# Editing an antibody Fv against a DUF4440 protein

The target is a DUF4440 domain-containing protein from Xanthomonadales: MTTRAEILELERAFWQAMVDQQPTKAAALLPEKASMVSMYGVHHFSPAEYVAMAEQGTARVTGFSFSDEEVFFPIDDVAILTYKVRQNFEVDGKPQEMICFDSTTWAKRDGKWLAAAHTETPAQQGKPA

The starting binder is an antibody Fv with these heavy and light variable domains: VH: QVQLQQSGPELVRPGASVKMSCKASGYNLAVSYIHWVKQRPGQALEWIGMIFPFFETATLNQKFRGKATLNVDKSSNTAYMQLSSLTSEDSAVYYCARFIMNLDYWGQGTTLTVSS VL: DIQMTQSPASLSASVGETVTITCRASENIGNFLTWYQQKQGKSPQLLVYNANNLAEGVPSRFSGSGSGTQFSLKINSLQPEDFGGYFCQHFYGGRSTFGGGTKLEVK

Modelled complex:
Amino acid sequence: MTTRAEILELERAFWQAMVDQQPTKAAALLPEKASMVSMYGVHHFSPAEYVAMAEQGTARVTGFSFSDEEVFFPIDDVAILTYKVRQNFEVDGKPQEMICFDSTTWAKRDGKWLAAAHTETPAQQGKPA
Amino acid sequence: QVQLQQSGPELVRPGASVKMSCKASGYNLAVSYIHWVKQRPGQALEWIGMIFPFFETATLNQKFRGKATLNVDKSSNTAYMQLSSLTSEDSAVYYCARFIMNLDYWGQGTTLTVSS
Amino acid sequence: DIQMTQSPASLSASVGETVTITCRASENIGNFLTWYQQKQGKSPQLLVYNANNLAEGVPSRFSGSGSGTQFSLKINSLQPEDFGGYFCQHFYGGRSTFGGGTKLEVK
Repeated sequence: MTTRAEILELERAFWQAMVDQQPTKAAALLPEKASMVSMYGVHHFSPAEYVAMAEQGTARVTGFSFSDEEVFFPIDDVAILTYKVRQNFEVDGKPQEMICFDSTTWAKRDGKWLAAAHTETPAQQGKPA
Repeated sequence: QVQLQQSGPELVRPGASVKMSCKASGYNLAVSYIHWVKQRPGQALEWIGMIFPFFETATLNQKFRGKATLNVDKSSNTAYMQLSSLTSEDSAVYYCARFIMNLDYWGQGTTLTVSS
Repeated sequence: DIQMTQSPASLSASVGETVTITCRASENIGNFLTWYQQKQGKSPQLLVYNANNLAEGVPSRFSGSGSGTQFSLKINSLQPEDFGGYFCQHFYGGRSTFGGGTKLEVK
């Protein structure tokens, strides 16, 4: 029986692989067709395309922390994870921070969980008065 | 050091097409959006569209559908914009700019003059 | 489509004065508002992002504020180099809109 904690561990493993600059480890968690939906639009890619893009990028995730995590299983082989993430990254070597609301749809195939779809929406941020 | 170097000025006749370039240096063009922006003399900036070069997926402002075509050549680290069926209303400076959360690096602009 | 209404269209001020430029969105855009400076004959330069974060190298006399539909750029103690054009921009979901611009001129 897959648990909430196990799905969260998979999500953290993907993010940690980004931090560790190991895109092949992250891609091992992807199906042959994965999607990303963000403020930039909709993208579909394979694990090989993900690795090629990650290896060419000038932006690098350097840290992350999750909060408000929720996991539910609409059916046994599908998990939907939602969370808030504080992510740290570098663009051209300069540190930046972004807070986002994220979701990942994990689907189990042949005993293996794969991240089929990910959404990321920047959180509205203004300075408190 | 990130730079976007645009092609030189163009003088063309109405009805022609023009293709202008935006060469990136100091980073890999393939993995960030390139936006294109129009500015007529003394006028506001007008967003033409953007392209994500890795997947070559372009999004255009509705006003520019059928007018502008966005392309890339990843091997030369260069983005391109073609403008077709030129009229005097197309006379402007055209900028390319890199987008990572905001338009952080801009090219120097390409001046297009369409004269009869 | 989101409309960005920037005001004033032009503004005359003296060195040392404090000025405020506003940008209004036709719907709630959170803090996804960027300000650019454009000197005569030059390409735009990033000034403020996410409504209130100064870009690298921007003097502290500049400040951005607002969220939702109402945004402001404030320039304290104007310097000679601050005269020129200012534009707001919104980008989200694969669409971008610029404000109409403000021309800041020496009085």

Residues are numbered sequentially along each chain, without an antibody numbering scheme, and binder residues are marked heavy or light. All structures and binding outcomes here are predictions, with no laboratory measurement behind them.

The site on the target spans a loop carrying Met39 and Tyr40, a helix face from Glu49 to Gln56 with Thr58 just beyond, and strands bearing His43, Phe89, Val91 and Met98. It also takes in the charged Asp92 and Lys94 and the tail from Pro122 to Pro128.

Each mutant is compared with the baseline, the best design so far. The first baseline is the starting Fv, which has no reliably modelled position on the target.

## 1. Heavy Tyr33 and Phe54, light Gly30

If we introduce heavy Tyr33 to Trp, heavy Phe54 to Tyr and light Gly30 to Tyr, we see looser predicted binding. All three edits enlarge a residue, in CDR-H1, CDR-H2 and CDR-L1 respectively. Neither Fv is placed with confidence, so contacts cannot explain the loss. The baseline stays.

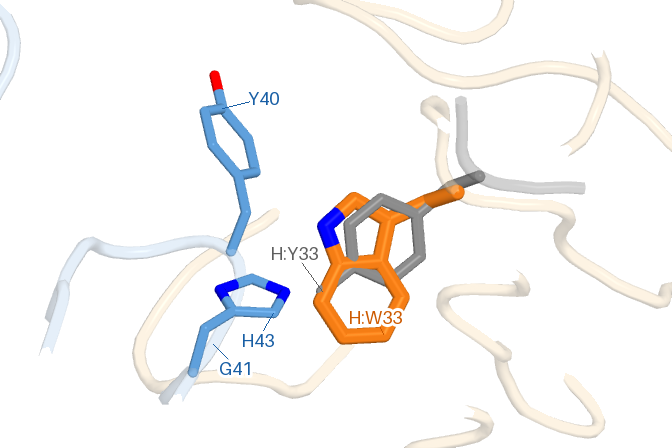
Heavy Tyr33 to Trp, with the old side chain in gray, the new one in orange, and target Tyr40, Gly41 and His43 in blue. Throughout, dashed lines are the polar contacts of just the one model drawn; the text follows the consensus of the predictions, so the two can differ.

## 2. Light Gly93

All told, the light Gly93 to Leu mutant is predicted to bind about as well as the baseline. Leucine adds bulk and restricts the CDR-L3 backbone, apparently at little cost, but the binding geometry remains uncertain. The edit is not kept.

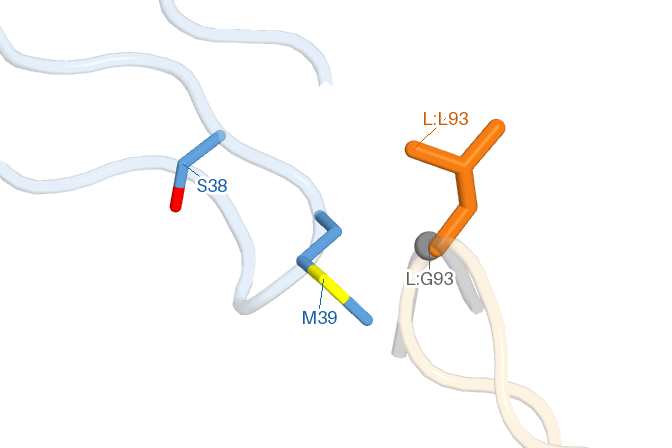
Light Gly93 to Leu, with target Ser38 and Met39.

## 3. Heavy Phe54

The computed effect on affinity of heavy Phe54 to Tyr alone is detrimental. The only addition is a hydroxyl, which is costly to bury without a hydrogen-bond partner. That is a possible reason, though there are no dependable contacts to confirm it. Phenylalanine stays.

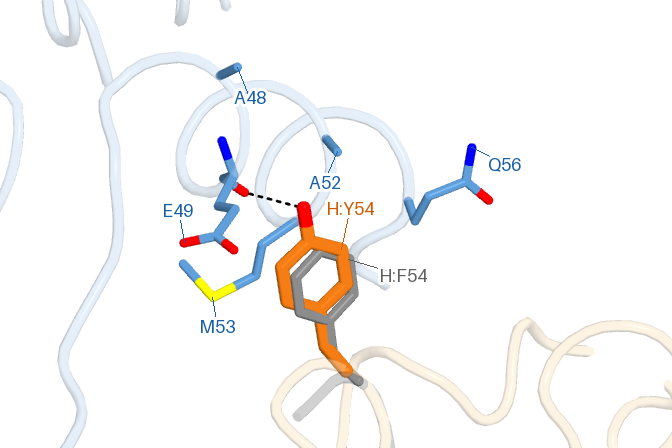
Heavy Phe54 to Tyr, with target Glu49, Ala52, Met53 and Gln56.

## 4. Heavy Met101, light Tyr92 and Gly94

After heavy Met101 to Leu, light Tyr92 to Glu and light Gly94 to Ala, the Fv is expected to bind more loosely. CDR-H3 trades a flexible side chain for a branched one, while CDR-L3 loses a ring and gains a charge and a methyl group. The complex is too uncertain to say which matters, and all three edits are dropped.

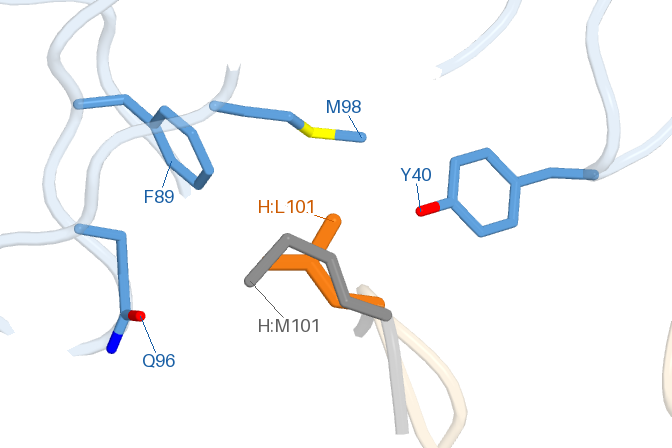
Heavy Met101 to Leu, with target Tyr40, Phe89, Gln96 and Met98.

## 5. Heavy Tyr33, light Gly93

If we introduce heavy Tyr33 to Phe and light Gly93 to Phe, predicted binding holds roughly steady. Removing a hydroxyl and adding a ring may each be harmless, or their effects may cancel. No trustworthy contacts settle the question, and the baseline is unchanged.

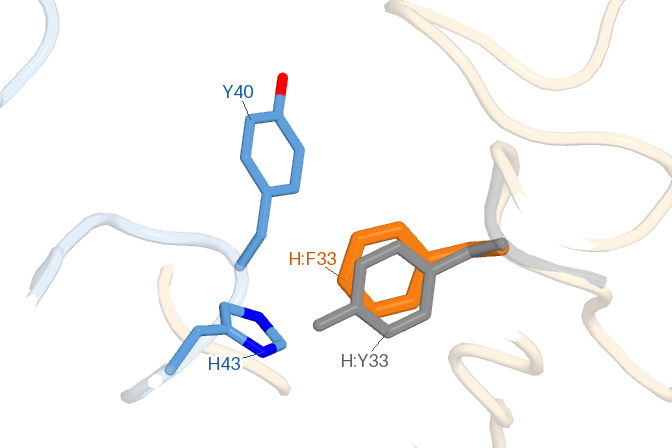
Heavy Tyr33 to Phe, with target Tyr40 and His43.

## 6. Heavy Phe55 and Arg98

Overall, the mutant with heavy Phe55 to Leu and heavy Arg98 to Asn is predicted to bind more weakly. It gives up an aromatic ring in CDR-H2 and a positive charge at the base of CDR-H3. Either could matter, but its placement is too doubtful to interpret. Neither edit is kept.

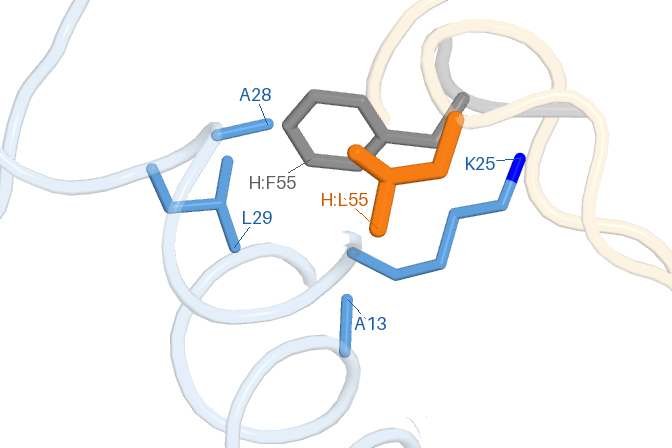
Heavy Phe55 to Leu, with the old binder laid onto the new pose and target Ala13, Lys25, Ala28 and Leu29 drawn.

## 7. Light Tyr92

For light Tyr92 to Asp, the expected effect on affinity is detrimental. Again there is no reliable interface to inspect. Both mutants with an acid here fare worse, which suggests that the position prefers a large uncharged side chain. Tyrosine stays.

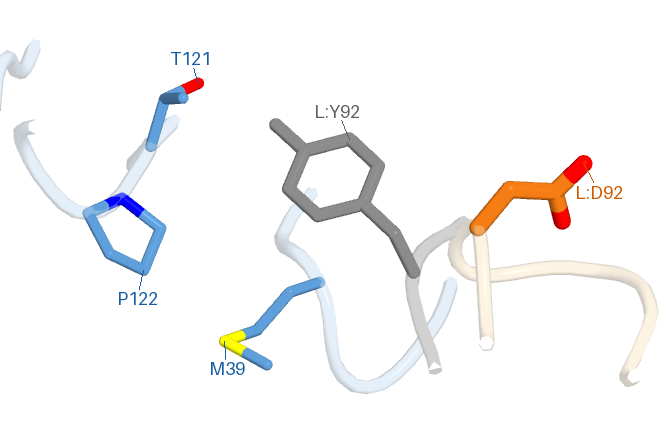
Light Tyr92 to Asp, with target Met39, Thr121 and Pro122.

## 8. Heavy Ser32

After heavy Ser32 to Leu, the Fv is predicted to bind more tightly. The complex is now modelled with confidence, and the new CDR-H1 leucine rests against target Thr58. Its branched hydrocarbon chain plausibly offers the threonine a nonpolar surface that small, polar serine cannot. This single edit earns the credit and enters the baseline.

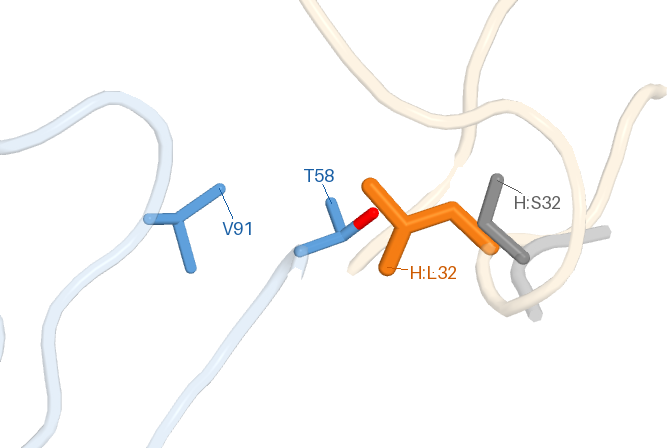
Heavy Ser32 to Leu, with target Thr58 and Val91.

## 9. Heavy Val31, light Asn52

If we introduce heavy Val31 to Gly and light Asn52 to Trp, we see tighter modelled binding. Heavy Val31 lies against target Met53, Gln56 and Thr58, whereas glycine only grazes the last two. In CDR-L2, light Asn52 just reaches target Gly126, while tryptophan settles against both Gly126 and Lys127.

A broad indole ring suits the exposed backbone of glycine and the methylene chain of lysine. That gain may outweigh the lost valine packing, or heavy Gly31 may relax its loop; the edits are not tested apart. Both are carried forward.

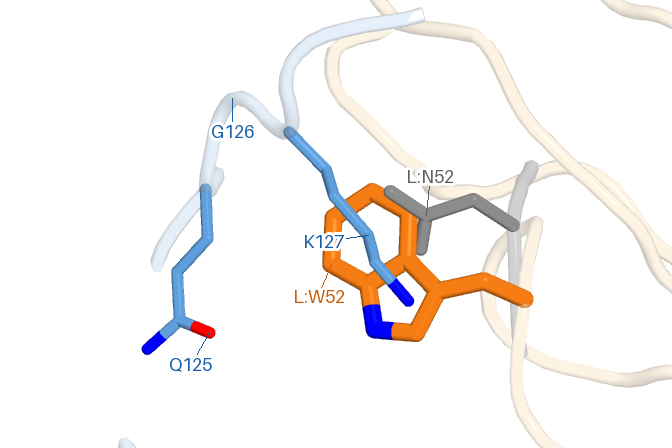
Light Asn52 to Trp, with target Gln125, Gly126 and Lys127.

## 10. Heavy Asn28 and Phe55, light Phe32

All told, the mutant with heavy Asn28 to Leu, heavy Phe55 to Val and light Phe32 to Leu is computed to bind more weakly. Heavy Asn28 hydrogen-bonds to the side chain and backbone of target Gln56. Leucine lacks the amide and keeps only a backbone hydrogen bond to target Thr58. Heavy Phe55 covers target Glu49 and Met53, but the shorter valine makes no lasting contact.

Light residue 32 meets target Pro122 with either side chain, so the heavy-chain losses along the helix are the likelier cause. The baseline stays.

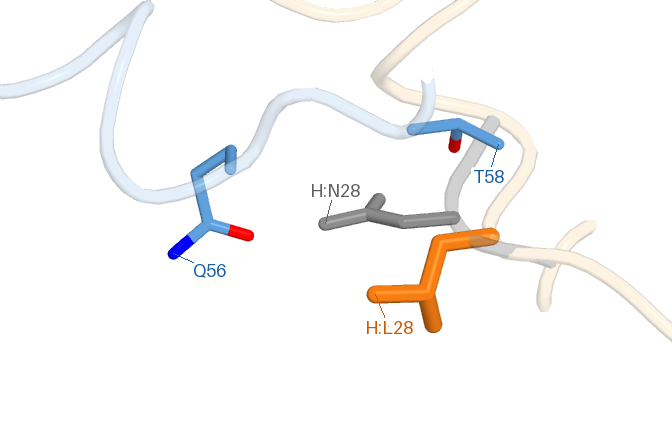
Heavy Asn28 to Leu, with target Gln56 and Thr58.

## 11. Light Gly30, Phe32 and Gly94

The predicted effect on affinity of light Gly30 to Leu, light Phe32 to Leu and light Gly94 to Ala is beneficial. Light Gly30 has no persistent contact, whereas leucine brushes target Pro122 and Gln124. Light Leu32 preserves the packing on target Pro122, and light Ala94 preserves a main-chain hydrogen bond with target Met39.

The contacts change little. Replacing two glycines may stiffen the loops and add some nonpolar surface, but no edit can be singled out. All three join the baseline, although two appear earlier in rejected combinations.

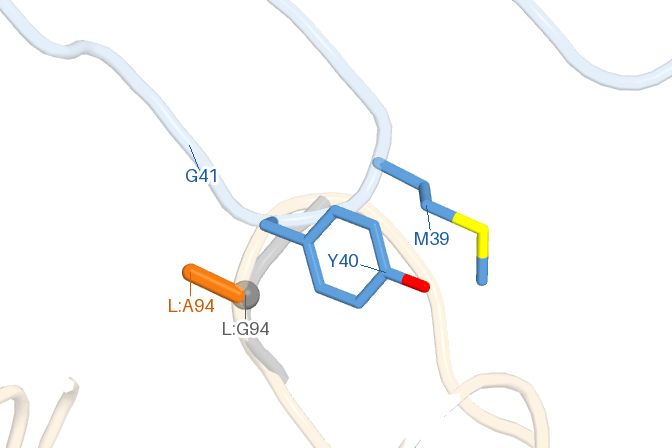
Light Gly94 to Ala, with target Met39, Tyr40 and Gly41.

## 12. Heavy Tyr105, light Trp52

After heavy Tyr105 to Leu and light Trp52 to Leu, the Fv is expected to bind far more loosely. Heavy Tyr105 skims target Asp92 and Lys94, and leucine loses even that. Light Trp52 lies on target Lys127, while its replacement only grazes target Gln125.

Elsewhere, heavy Asn28 loses its hydrogen bond to target Gln56 and light Tyr92 leaves target Pro122, although heavy Val2 gains contact with target Asp92. Such scattered changes suggest that removing the two rings shifts the whole Fv. Both edits are discarded.

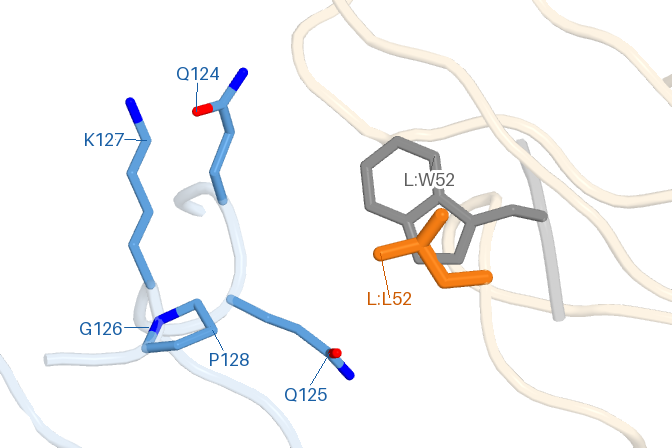
Light Trp52 to Leu, with target Gln124 through Pro128.

## 13. Heavy Tyr33, light Gly93

If we introduce heavy Tyr33 to Phe and light Gly93 to Asn, we see tighter predicted binding. Heavy Phe33 keeps the ring against target Tyr40 but gives up the tyrosine's hydrogen bond to target His43. Light Asn93 makes the same main-chain hydrogen bond with target Met39 as glycine does.

These contacts do not explain the gain, though they suggest that the hydroxyl is dispensable. The same heavy edit belongs to the roughly neutral mutant 5, so its partner edit or the changed baseline may matter. Both edits are kept.

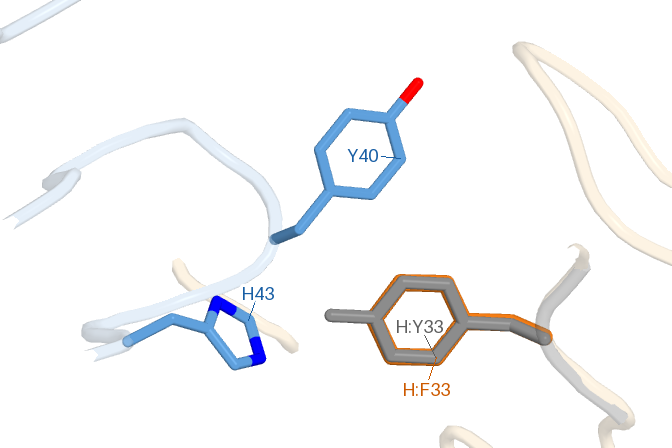
Heavy Tyr33 to Phe, with target Tyr40 and His43.

## 14. Heavy Tyr27

On balance, the heavy Tyr27 to Met mutant is predicted to bind much as the baseline does. The tyrosine's faint contacts with target Thr58 and Asp92 disappear. Heavy Asn28 also loses its hydrogen bond to target Gln56, and heavy Phe55 leaves target Glu49. In possible compensation, heavy Phe52 meets target His43 and light Glu56 meets target Lys94. The baseline stays.

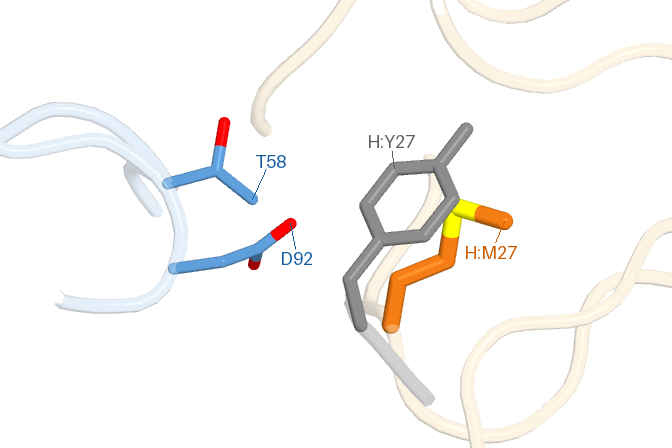
Heavy Tyr27 to Met, with target Thr58 and Asp92.

## The resulting design

The best design is mutant 13: VH: QVQLQQSGPELVRPGASVKMSCKASGYNLAGLFIHWVKQRPGQALEWIGMIFPFFETATLNQKFRGKATLNVDKSSNTAYMQLSSLTSEDSAVYYCARFIMNLDYWGQGTTLTVSS VL: DIQMTQSPASLSASVGETVTITCRASENILNLLTWYQQKQGKSPQLLVYNAWNLAEGVPSRFSGSGSGTQFSLKINSLQPEDFGGYFCQHFYNARSTFGGGTKLEVK

It carries heavy Gly31, Leu32 and Phe33, and light Leu30, Leu32, Trp52, Asn93 and Ala94. It is predicted to bind far better than the starting Fv, through a confidently modelled interface.

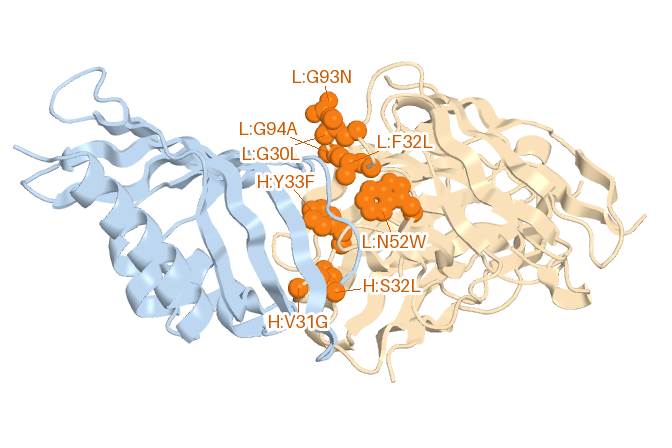
The final complex, with the target in pale blue, the binder in pale orange and the side chains that differ from the start as orange spheres.

## What this target wants

Along the target helix, the predictions favor aromatic rings at heavy 52, 54 and 55 around Met53, and a hydrogen-bonding amide at heavy 28 for Gln56. A nonpolar side chain against target Thr58, heavy Leu32, is the one improvement isolated by a single edit.

Target Tyr40 is met by heavy Phe33, heavy Phe99 and light Phe91. Target Met39 takes the ring of light Tyr92 and backbone hydrogen bonds from light 93 and 94, neither of which needs to be glycine. Hydrophobic heavy Ile100 and Met101 cover target Val91, Phe89 and Met98.

On the target tail, the favored design places leucines at light 30 and 32, a hydrogen-bonding Asn at light 31 and a broad ring at light 52. Salt bridges join heavy Arg98 to target Asp92 and light Glu56 to target Lys94. Heavy Asp104 sits near the like-charged target Asp92, a possible liability that remains untested.

The predictions argue against a hydroxyl on heavy Phe54 and an acid at light 92. On the weaker evidence of combined edits, they also discourage removing the amide at heavy 28 or the charge at heavy 98, and replacing the rings at heavy 55, heavy 105 or light 52 with smaller aliphatic side chains.